# Mutating an antibody Fv against an ArsR family transcriptional regulator

Target, an ArsR family transcriptional regulator: MLSKHPDAEQIRLENVLTALGNPLRLTVVRVLAGGGEHACSAVLSGIPKSTLTHHWRVLRDSGVIWQRPFGRENLLSLRREDLNARFPGLLDALLGAVENDALTQESTVRNLPTPSTEQKARAEEK

Starting Fv: VH: QVQLQESGPGLVKPSQTLSLTCTVSGGSSSSSDYLLSWIRQPPGKGLEWIGVIDEKGNTLYSPSLKSRVSISWDTSKNQFSLKLSSVTPADTAVYYCARLDYIDDVYVFEYWGQGTMVTVSS VL: QSALTQPPSVSGTPGQSVTISCAGANNIGFRNSKASWYQQLPGTAPKLMIYKNSKRPSGIPDRFSGSKSGNTASLTISGLQAEDEADYYCASYASSSYAVFGTGTKLTVL

This is the structural model for those sequences.
């Protein structure tokens, strides 16, 4: 069965905020903020597959990420253009908070990869 | 034993479309477990990945070539193709086709063709 | 330019060990992806030597070994032999959704 993604016009703010109100899903967005598509298996490690499937579904159904099949993998990417068009400034503020808030960093960086810093740092909110 | 063989013209004029075919033989007919890819190597330079395709026709292309590249797979003939449009002499390279197998939860370029030299010149 | 940086050349004498590094940059590399290594003998297609950071396919001598530390992968060839003289490429599968080859290393056996 193919995954369903809301059209950009159907993305609701409360669903986005609910999807991002979780430390694992914030970590996923931090990884995807570096750009491009990422294999599901390369985004989070050490997490049970059944738990990961839930998090992908929540992020996809809210309109935060694209998910597409490719061979034996699913590729994930951030719907940055759609989120920026619907909610200007929201994504950048959230990513800035993840980068600058000690309590948020503690919960989002444990056992997870560091996002690309030169591209994100140069593109940080202005 | 999987074998891949590139075929196509060795000389292409600038602004034309480079078109290559790869014939895949000797392996399992199940393509859901592997991917097919094109890679090139300019003379004296390193390997450059071009793109990859699955049996369902999903593709992923190198960002630098995405606007000019098309890969297709004819599963009934065990053939897949590369089209690269608007070529310049910078596209001169040995072109390889390769099969990526899913081994121990990773894809690897396990089988390679021998490569075919394509020169872009007037 | 590839985001996987290798030294342009390394050399060794028969019987020695050499190590070829492959350093990732930012969102491309080996933090979340597994390394593979390919040998390209002169005039031939590449051949898979190491996958999943350190595993050898059937038929690859155990003097070829691989490792990863942080965002850097390494290929070590012990008991160096004349036939090991070749170009060596690392690759990152599906890192940032793209297959990427390293810049390549020419190994010379003195």
């Amino acid at each position: 069965m193919l995954s369903k993604h809301p059209d950009a016009e159907q993305i609701r703010l409360e669903n986005v905020l609910t999807a991002l109100g979780n430390p694992l899903r914030l970590t996923v967005v931090r990884v995807l903020a570096g750009g491009g598509e990422h294999a599901c298996s390369a985004v989070l490690s050490g997490i049970p597959k059944s738990t990961l499937t839930h998090h992908w579904r929540v992020l996809r159904d809210s309109g935060v990420i694209w998910q597409r099949p490719f061979g034996r993998e699913n590729l994930l990417s951030l719907r940055r253009e759609d989120l920026n068009a619907r909610f200007p400034g929201l994504l950048d503020a959230l990513l800035g908070a993840v980068e600058n808030d000690a309590l948020t960093q503690e919960s989002t960086v444990r056992n997870l990869p560091t996002p690309s810093t030169e591209q994100k740092a140069r593109a940080e909110e202005k | 034993q999987v074998q891949l063989q590139e075929s196509g013209p060795g000389l292409v004029k600038p602004s034309q479309t480079l078109s290559l075919t790869c014939t895949v033989s000797g392996g399992s007919s199940s393509s859901s477990d592997y991917l097919l890819s094109w890679i090139r190597q300019p003379p004296g330079k390193g390997l450059e990945w071009i793109g990859v395709i699955d049996e369902k026709g999903n593709t992923l292309y190198s960002p630098s070539l995405k606007s000019r590249v098309s890969i297709s797979w004819d599963t009934s003939k065990n053939q897949f193709s590369l089209k690269l449009s608007s070529v310049t002499p910078a596209d001169t390279a040995v072109y390889y086709c390769a099969r990526l197998d899913y081994i121990d939860d990773v894809y690897v370029f396990e089988y390679w063709g021998q490569g075919t030299m394509v020169t872009v010149s007037s | 330019q590839s985001a996987l940086t290798q030294p342009p050349s390394v050399s060794g004498t028969p019987g020695q060990s050499v190590t070829i590094s492959c350093a990732g940059a930012n969102n491309i590399g080996f933090r979340n992806s597994k390394a593979s290594w390919y040998q390209q003998l002169p005039g031939t297609a590449p051949k898979l030597m190491i996958y999943k950071n350190s595993k050898r396919p059937s038929g690859i001598p155990d003097r070829f070994s691989g490792s990863k530390s942080g965002n850097t992968a390494s290929l070590t060839i012990s008991g160096l032999q004349a036939e090991d003289e070749a170009d060596y490429y690392c690759a990152s599968y599906a890192s940032s959704s793209y297959a990427v080859f390293g810049t390549g290393t020419k190994l010379t056996v003195l």

All structures and binding outcomes here were computed predictions, and none was measured experimentally.

## Candidate 1: L:Y93P/L:Y98W

Tried L:Y93P/L:Y98W; binding to the target rose, per model. (H: and L: mark the binder's heavy and light chains, each numbered sequentially; target residues have no prefix.)

Neither CDR-L3 tyrosine had made steady contact with the target. L:W98 packed against F70 and E73, while L:P93 grazed A42. The pose shifted, bringing H:Y107 against E73 and giving L:S95 a backbone hydrogen bond to H38, while L:N32 left A42 and L:S97 lost its hydrogen bonds to E37. The larger indole plausibly reached surface that tyrosine could not, although proline may also have helped by reshaping the loop. Both mutations were carried forward as the parent sequence.

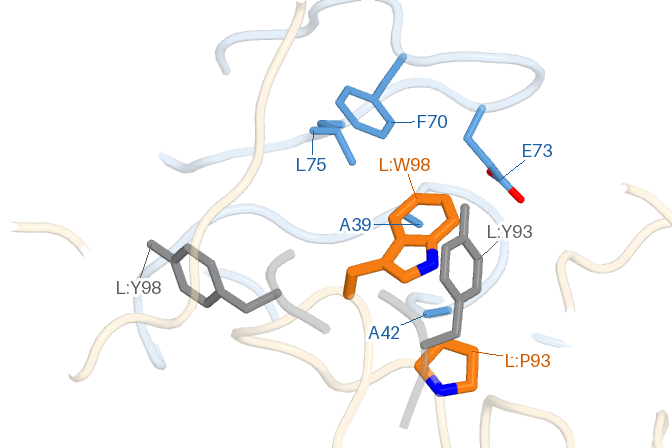
L:Y93P and L:Y98W near A42, F70 and E73, with old side chains in gray, new ones in orange and target residues in blue. Only one of the repeated predictions is pictured each time, with dashes for its possible hydrogen bonds; a bond that most other predictions lack is treated as absent in the text.

## Candidate 2: L:G29S

Taken on its own, L:G29S appeared to favor predicted binding. This CDR-L1 glycine had no steady contact, and the serine only brushed H38 and A42. Next door, L:I28 gained packing against the helix residue V31, while L:S95 lost its backbone hydrogen bond to H38. The benefit may have been indirect: serine is less flexible than glycine and could have settled the loop with L:I28 against the target. The mutation joined the parent sequence.

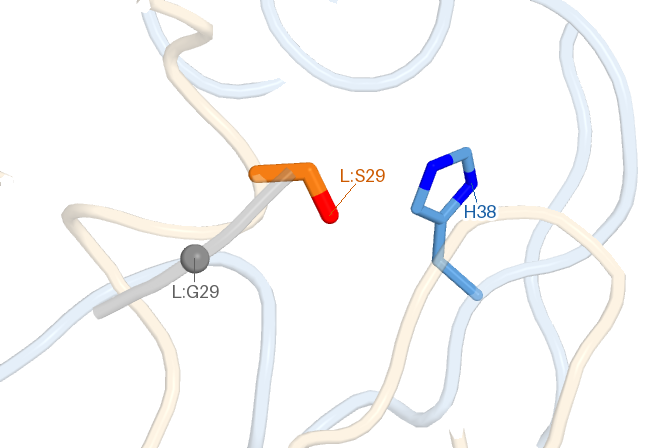
L:G29S beside H38, with the old binder laid onto the new pose.

## Candidate 3: L:S96L

In the L:S96L variant, the modelled interaction with the target was roughly preserved. The CDR-L3 serine had hydrogen-bonded to the backbone of E37, whereas leucine found no steady partner. The pose shifted and L:W98 came away from E73. The contacts did not explain why these losses cost so little. The parent sequence kept its serine.

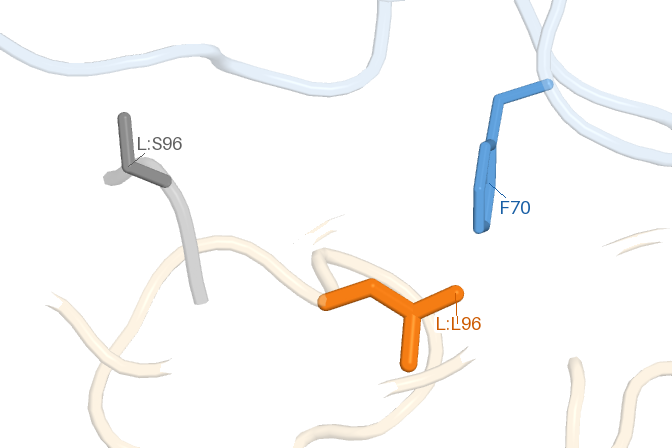
L:S96L shown with F70, with the old binder superimposed on the new pose.

## Candidate 4: H:T59N/L:S33D

For the H:T59N/L:S33D variant, the computed strength of binding shrank. In CDR-H2, H:N59 retained the backbone hydrogen bond to R68. In CDR-L1, L:D33 lost the serine's faint contact with A42. As the pose moved, H:L60 left F70, L:I28 left V31, and L:N32 lost a hydrogen bond to the backbone of V43.

A carboxylate is costly to bury beside an alanine, so aspartate may have displaced its loop, but the two mutations were not separated. Neither was kept.

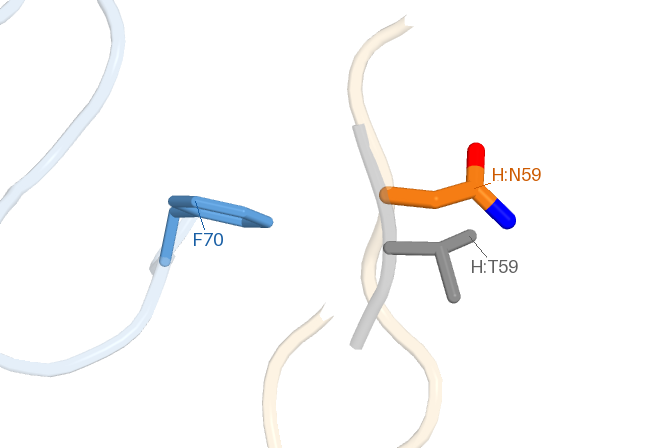
H:T59N shown with F70 of the target.

## Candidate 5: H:Y107F/L:W98Y

The binder was altered by H:Y107F/L:W98Y. Its predicted grip on the target was thereby greatly loosened. H:Y107 in CDR-H3 had hydrogen-bonded to the backbone of R72 and rested against R72 and E73. Phenylalanine, which lacks the hydroxyl, kept only the R72 packing. L:Y98 still met F70 but, unlike tryptophan, did not reach E73.

Both positions thus let go of E73, and a hydrogen bond disappeared as well. These combined losses probably outweighed new packing between H:D33 and R72. The parent sequence was retained.

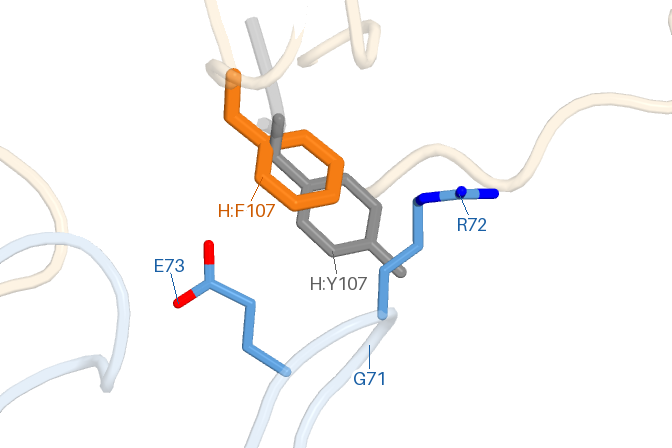
H:Y107F beside G71, R72 and E73.

## Candidate 6: L:S95R

Introduced into the binder, L:S95R gave a predicted affinity that was compromised. The CDR-L3 serine had hydrogen-bonded to the backbone of G35 and packed against H38. Arginine lay against G34 and H38 without that bond. In the shifted pose, L:N32 exchanged its hydrogen bond to V43 for backbone bonding with S45, and L:I28 lost V31. This glycine-rich target loop seemed better served by a short polar side chain able to approach its backbone. The mutation was discarded.

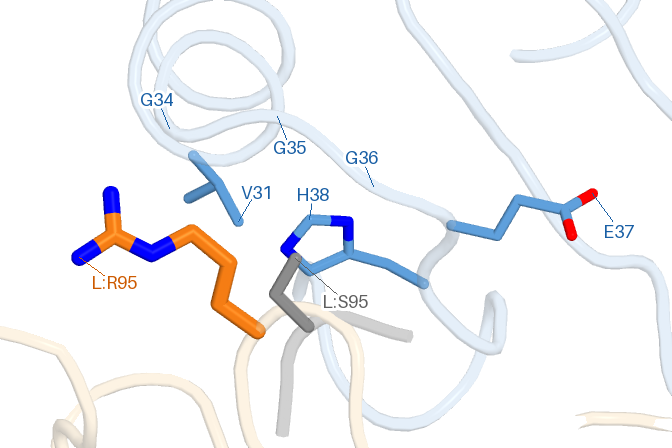
L:S95R with V31 and the target stretch from G34 to H38.

## Candidate 7: H:Y107R/L:A94K

Tried H:Y107R/L:A94K; binding to the target dropped sharply, per model. H:R107 formed a salt bridge with E73 but gave up the tyrosine's packing and its hydrogen bond to R72. In CDR-L3, L:A94 had only grazed E37, while lysine hydrogen-bonded to S41 and packed against A42. The pose shifted, L:N53 gained a hydrogen bond to E125, and L:W98 lost E73.

Charged groups pay to shed water, which may be why the new polar contacts did not compensate. Either mutation could have driven the drop, and the parent sequence stood.

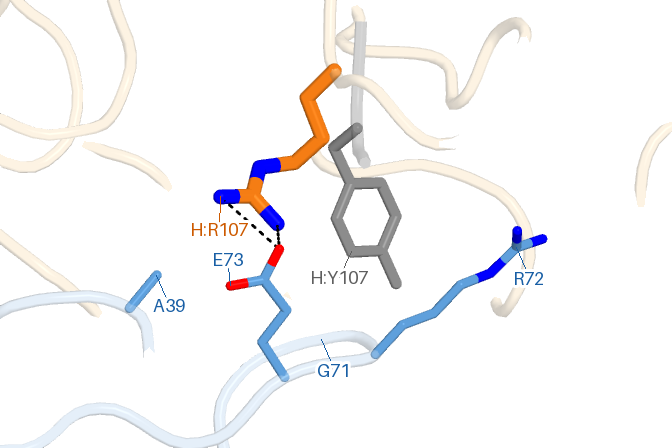
H:Y107R with A39, G71, R72 and E73.

## Candidate 8: H:L60Y/L:I28F

Taken as a pair, H:L60Y/L:I28F appeared to strongly disfavor binding in the model. H:Y60 in CDR-H2 kept the leucine's contacts with F70 and L75, and added packing on E37 and a hydrogen bond to its backbone. L:I28 had nestled against R30, V31 and L112, but phenylalanine made no steady contact. A rigid ring fitting poorly in the isoleucine's place was the likelier cause, though a cost from the tyrosine could not be excluded. Both were set aside.

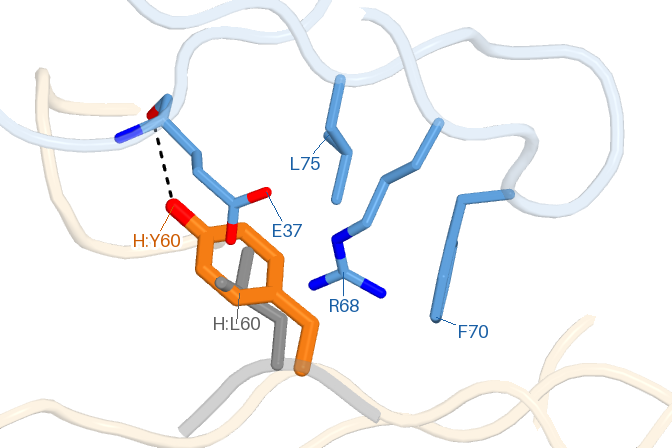
H:L60Y among E37, R68, F70 and L75.

## Candidate 9: H:N58F

In the H:N58F variant, the predicted interaction with the target was weakened. The CDR-H2 asparagine had packed against F70, and phenylalanine kept that contact while also reaching P69. The contacts offered no explanation for the decline, but showed that touching more of the target need not help. H:N58 stayed in the parent sequence.

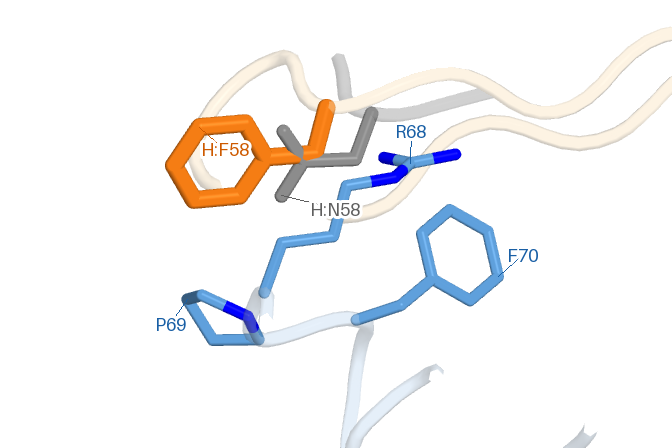
H:N58F beside R68, P69 and F70.

## Candidate 10: H:D54Q/H:T59M

For the H:D54Q/H:T59M variant, the expected strength of binding shrank greatly. H:D54 had hydrogen-bonded to the backbone of G71, whereas glutamine simply leaned on F70. H:M59 lost the backbone hydrogen bond to R68 and only skimmed R68 and F70. H:L60 also left F70, although H:D33 gained packing on R72.

CDR-H2 had lost polar anchors on both sides of F70, which probably loosened its seating along the target strand. The share due to each mutation was unresolved, and neither was carried forward.

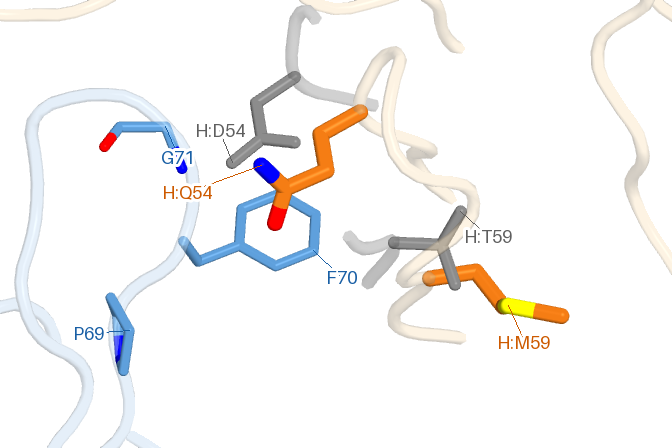
H:D54Q and H:T59M around P69, F70 and G71.

## Candidate 11: H:L35F/L:N32Y

The binder was altered by H:L35F/L:N32Y, and its modelled grip on the target became far looser. In the parent sequence, H:L35 in CDR-H1 packed against F70, and L:N32 in CDR-L1 hydrogen-bonded to the backbone of V43. The variant could not be placed on the target with confidence, so no new contacts could be assigned. Crowding by either larger ring remained only a guess. The parent sequence was unchanged.

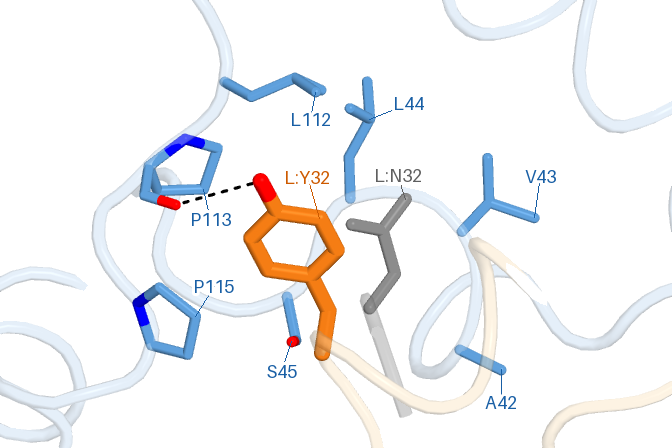
L:N32Y with target residues A42 to S45, L112, P113 and P115.

## Candidate 12: H:I53L/L:S29T

Introduced together, H:I53L/L:S29T gave a lower computed affinity. In CDR-H2, H:L53 only brushed F70, as isoleucine had. L:T29 packed against H38, where serine had lightly touched both H38 and A42. Threonine's extra methyl may have disturbed CDR-L1, or leucine may have altered packing within the heavy chain; the contacts did not settle it. Neither mutation was adopted.

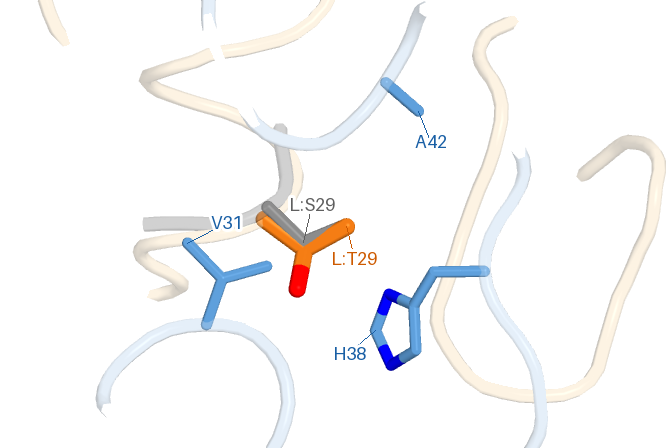
L:S29T near V31, H38 and A42.

## Candidate 13: H:D33F/H:Y107I

Tried H:D33F/H:Y107I; predicted binding to the target dropped steeply. In CDR-H1, the salt bridge from H:D33 to R72 gave way to phenylalanine packing on G71 and R72. H:I107 kept none of the tyrosine's contacts with R72 and E73, and the pose shifted.

Phenylalanine, arginine and isoleucine in place of H:Y107 had each accompanied a large loss. This suggested that the tyrosine mattered, although every replacement came with a second mutation. The parent sequence was kept.

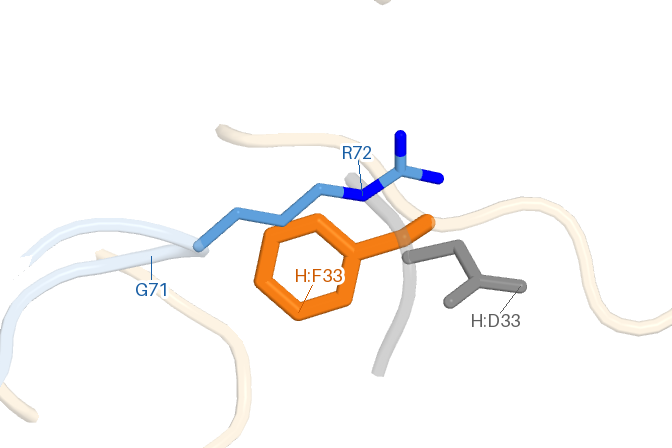
H:D33F beside G71 and R72.

## Candidate 14: L:R31Y/L:A94G

Taken together, L:R31Y/L:A94G appeared to favor binding in the model. L:R31 in CDR-L1 had sat close to the like-charged R30, whereas tyrosine packed against N111, L112 and P113. L:G94 grazed E37 just as alanine had. L:S33 gained packing on A42, and L:N32 lost its hydrogen bond to V43.

Relieving charge repulsion while laying a ring against a leucine and a proline was a plausible source of the gain, though glycine's contribution was not isolated. Both mutations entered the parent sequence.

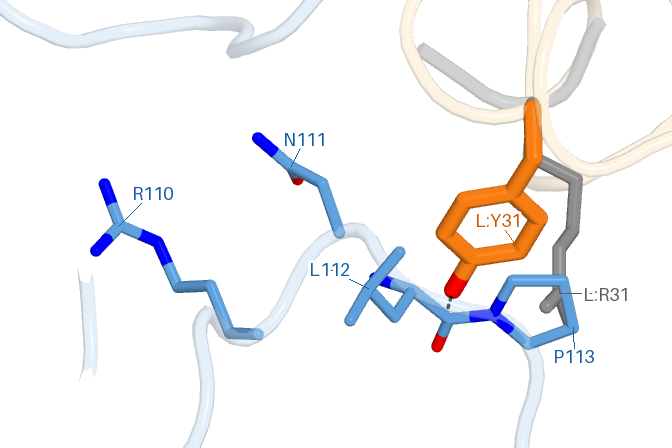
L:R31Y beside R110, N111, L112 and P113.

## The resulting design

Candidate 14 was the best overall, carrying L:G29S/L:R31Y/L:Y93P/L:A94G/L:Y98W with an unchanged heavy chain. It was predicted to bind far better than the starting Fv, and its interface was modelled with confidence.

Final Fv: VH: QVQLQESGPGLVKPSQTLSLTCTVSGGSSSSSDYLLSWIRQPPGKGLEWIGVIDEKGNTLYSPSLKSRVSISWDTSKNQFSLKLSSVTPADTAVYYCARLDYIDDVYVFEYWGQGTMVTVSS VL: QSALTQPPSVSGTPGQSVTISCAGANNISFYNSKASWYQQLPGTAPKLMIYKNSKRPSGIPDRFSGSKSGNTASLTISGLQAEDEADYYCASPGSSSWAVFGTGTKLTVL

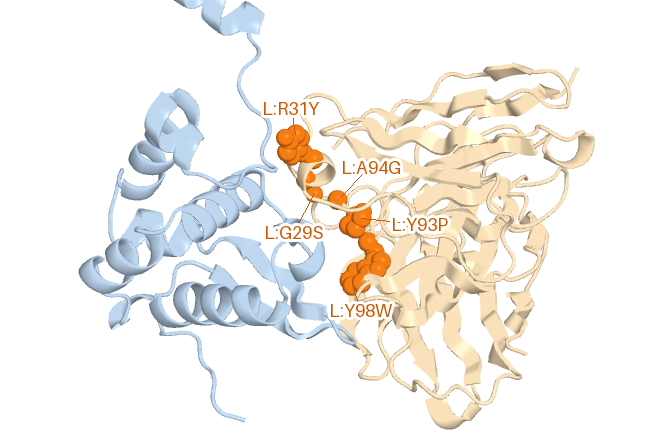
The whole final complex, with the target in pale blue, the binder in pale orange and side chains that differ from the start as orange spheres.

## What the target wanted from a binder

The predictions favored surrounding F70 with aliphatic H:L35, H:V52 and H:L60, compact polar H:D54 and H:N58, and the broad ring of L:W98. Hydrogen bonds from the H:T59 backbone to R68 and from H:D54 to G71 flanked this cluster. Tyrosines covered R72, with H:Y107 also bonding to its backbone and meeting E73, and H:Y102 bonding to K49.

On the light chain, they favored branched, hydrophobic L:I28 against V31 and L112, and neutral, aromatic L:Y31 against N111 to P113. Small residues suited the surface between: serine at L:29, L:S33 and L:P93 against A42, and L:S95 at the backbone of G35. L:S96 tolerated leucine despite losing its bonds to E37.

The predictions disfavored arginine at L:95 and phenylalanine at H:58. Less directly, through paired mutations, they argued against replacing H:Y107, enlarging L:I28, removing the CDR-H2 hydrogen bonds or placing positive charge near R30. Added rings accompanied predicted gains where the old side chain had no steady packing, and losses where they replaced a residue already packed or bonded to the target.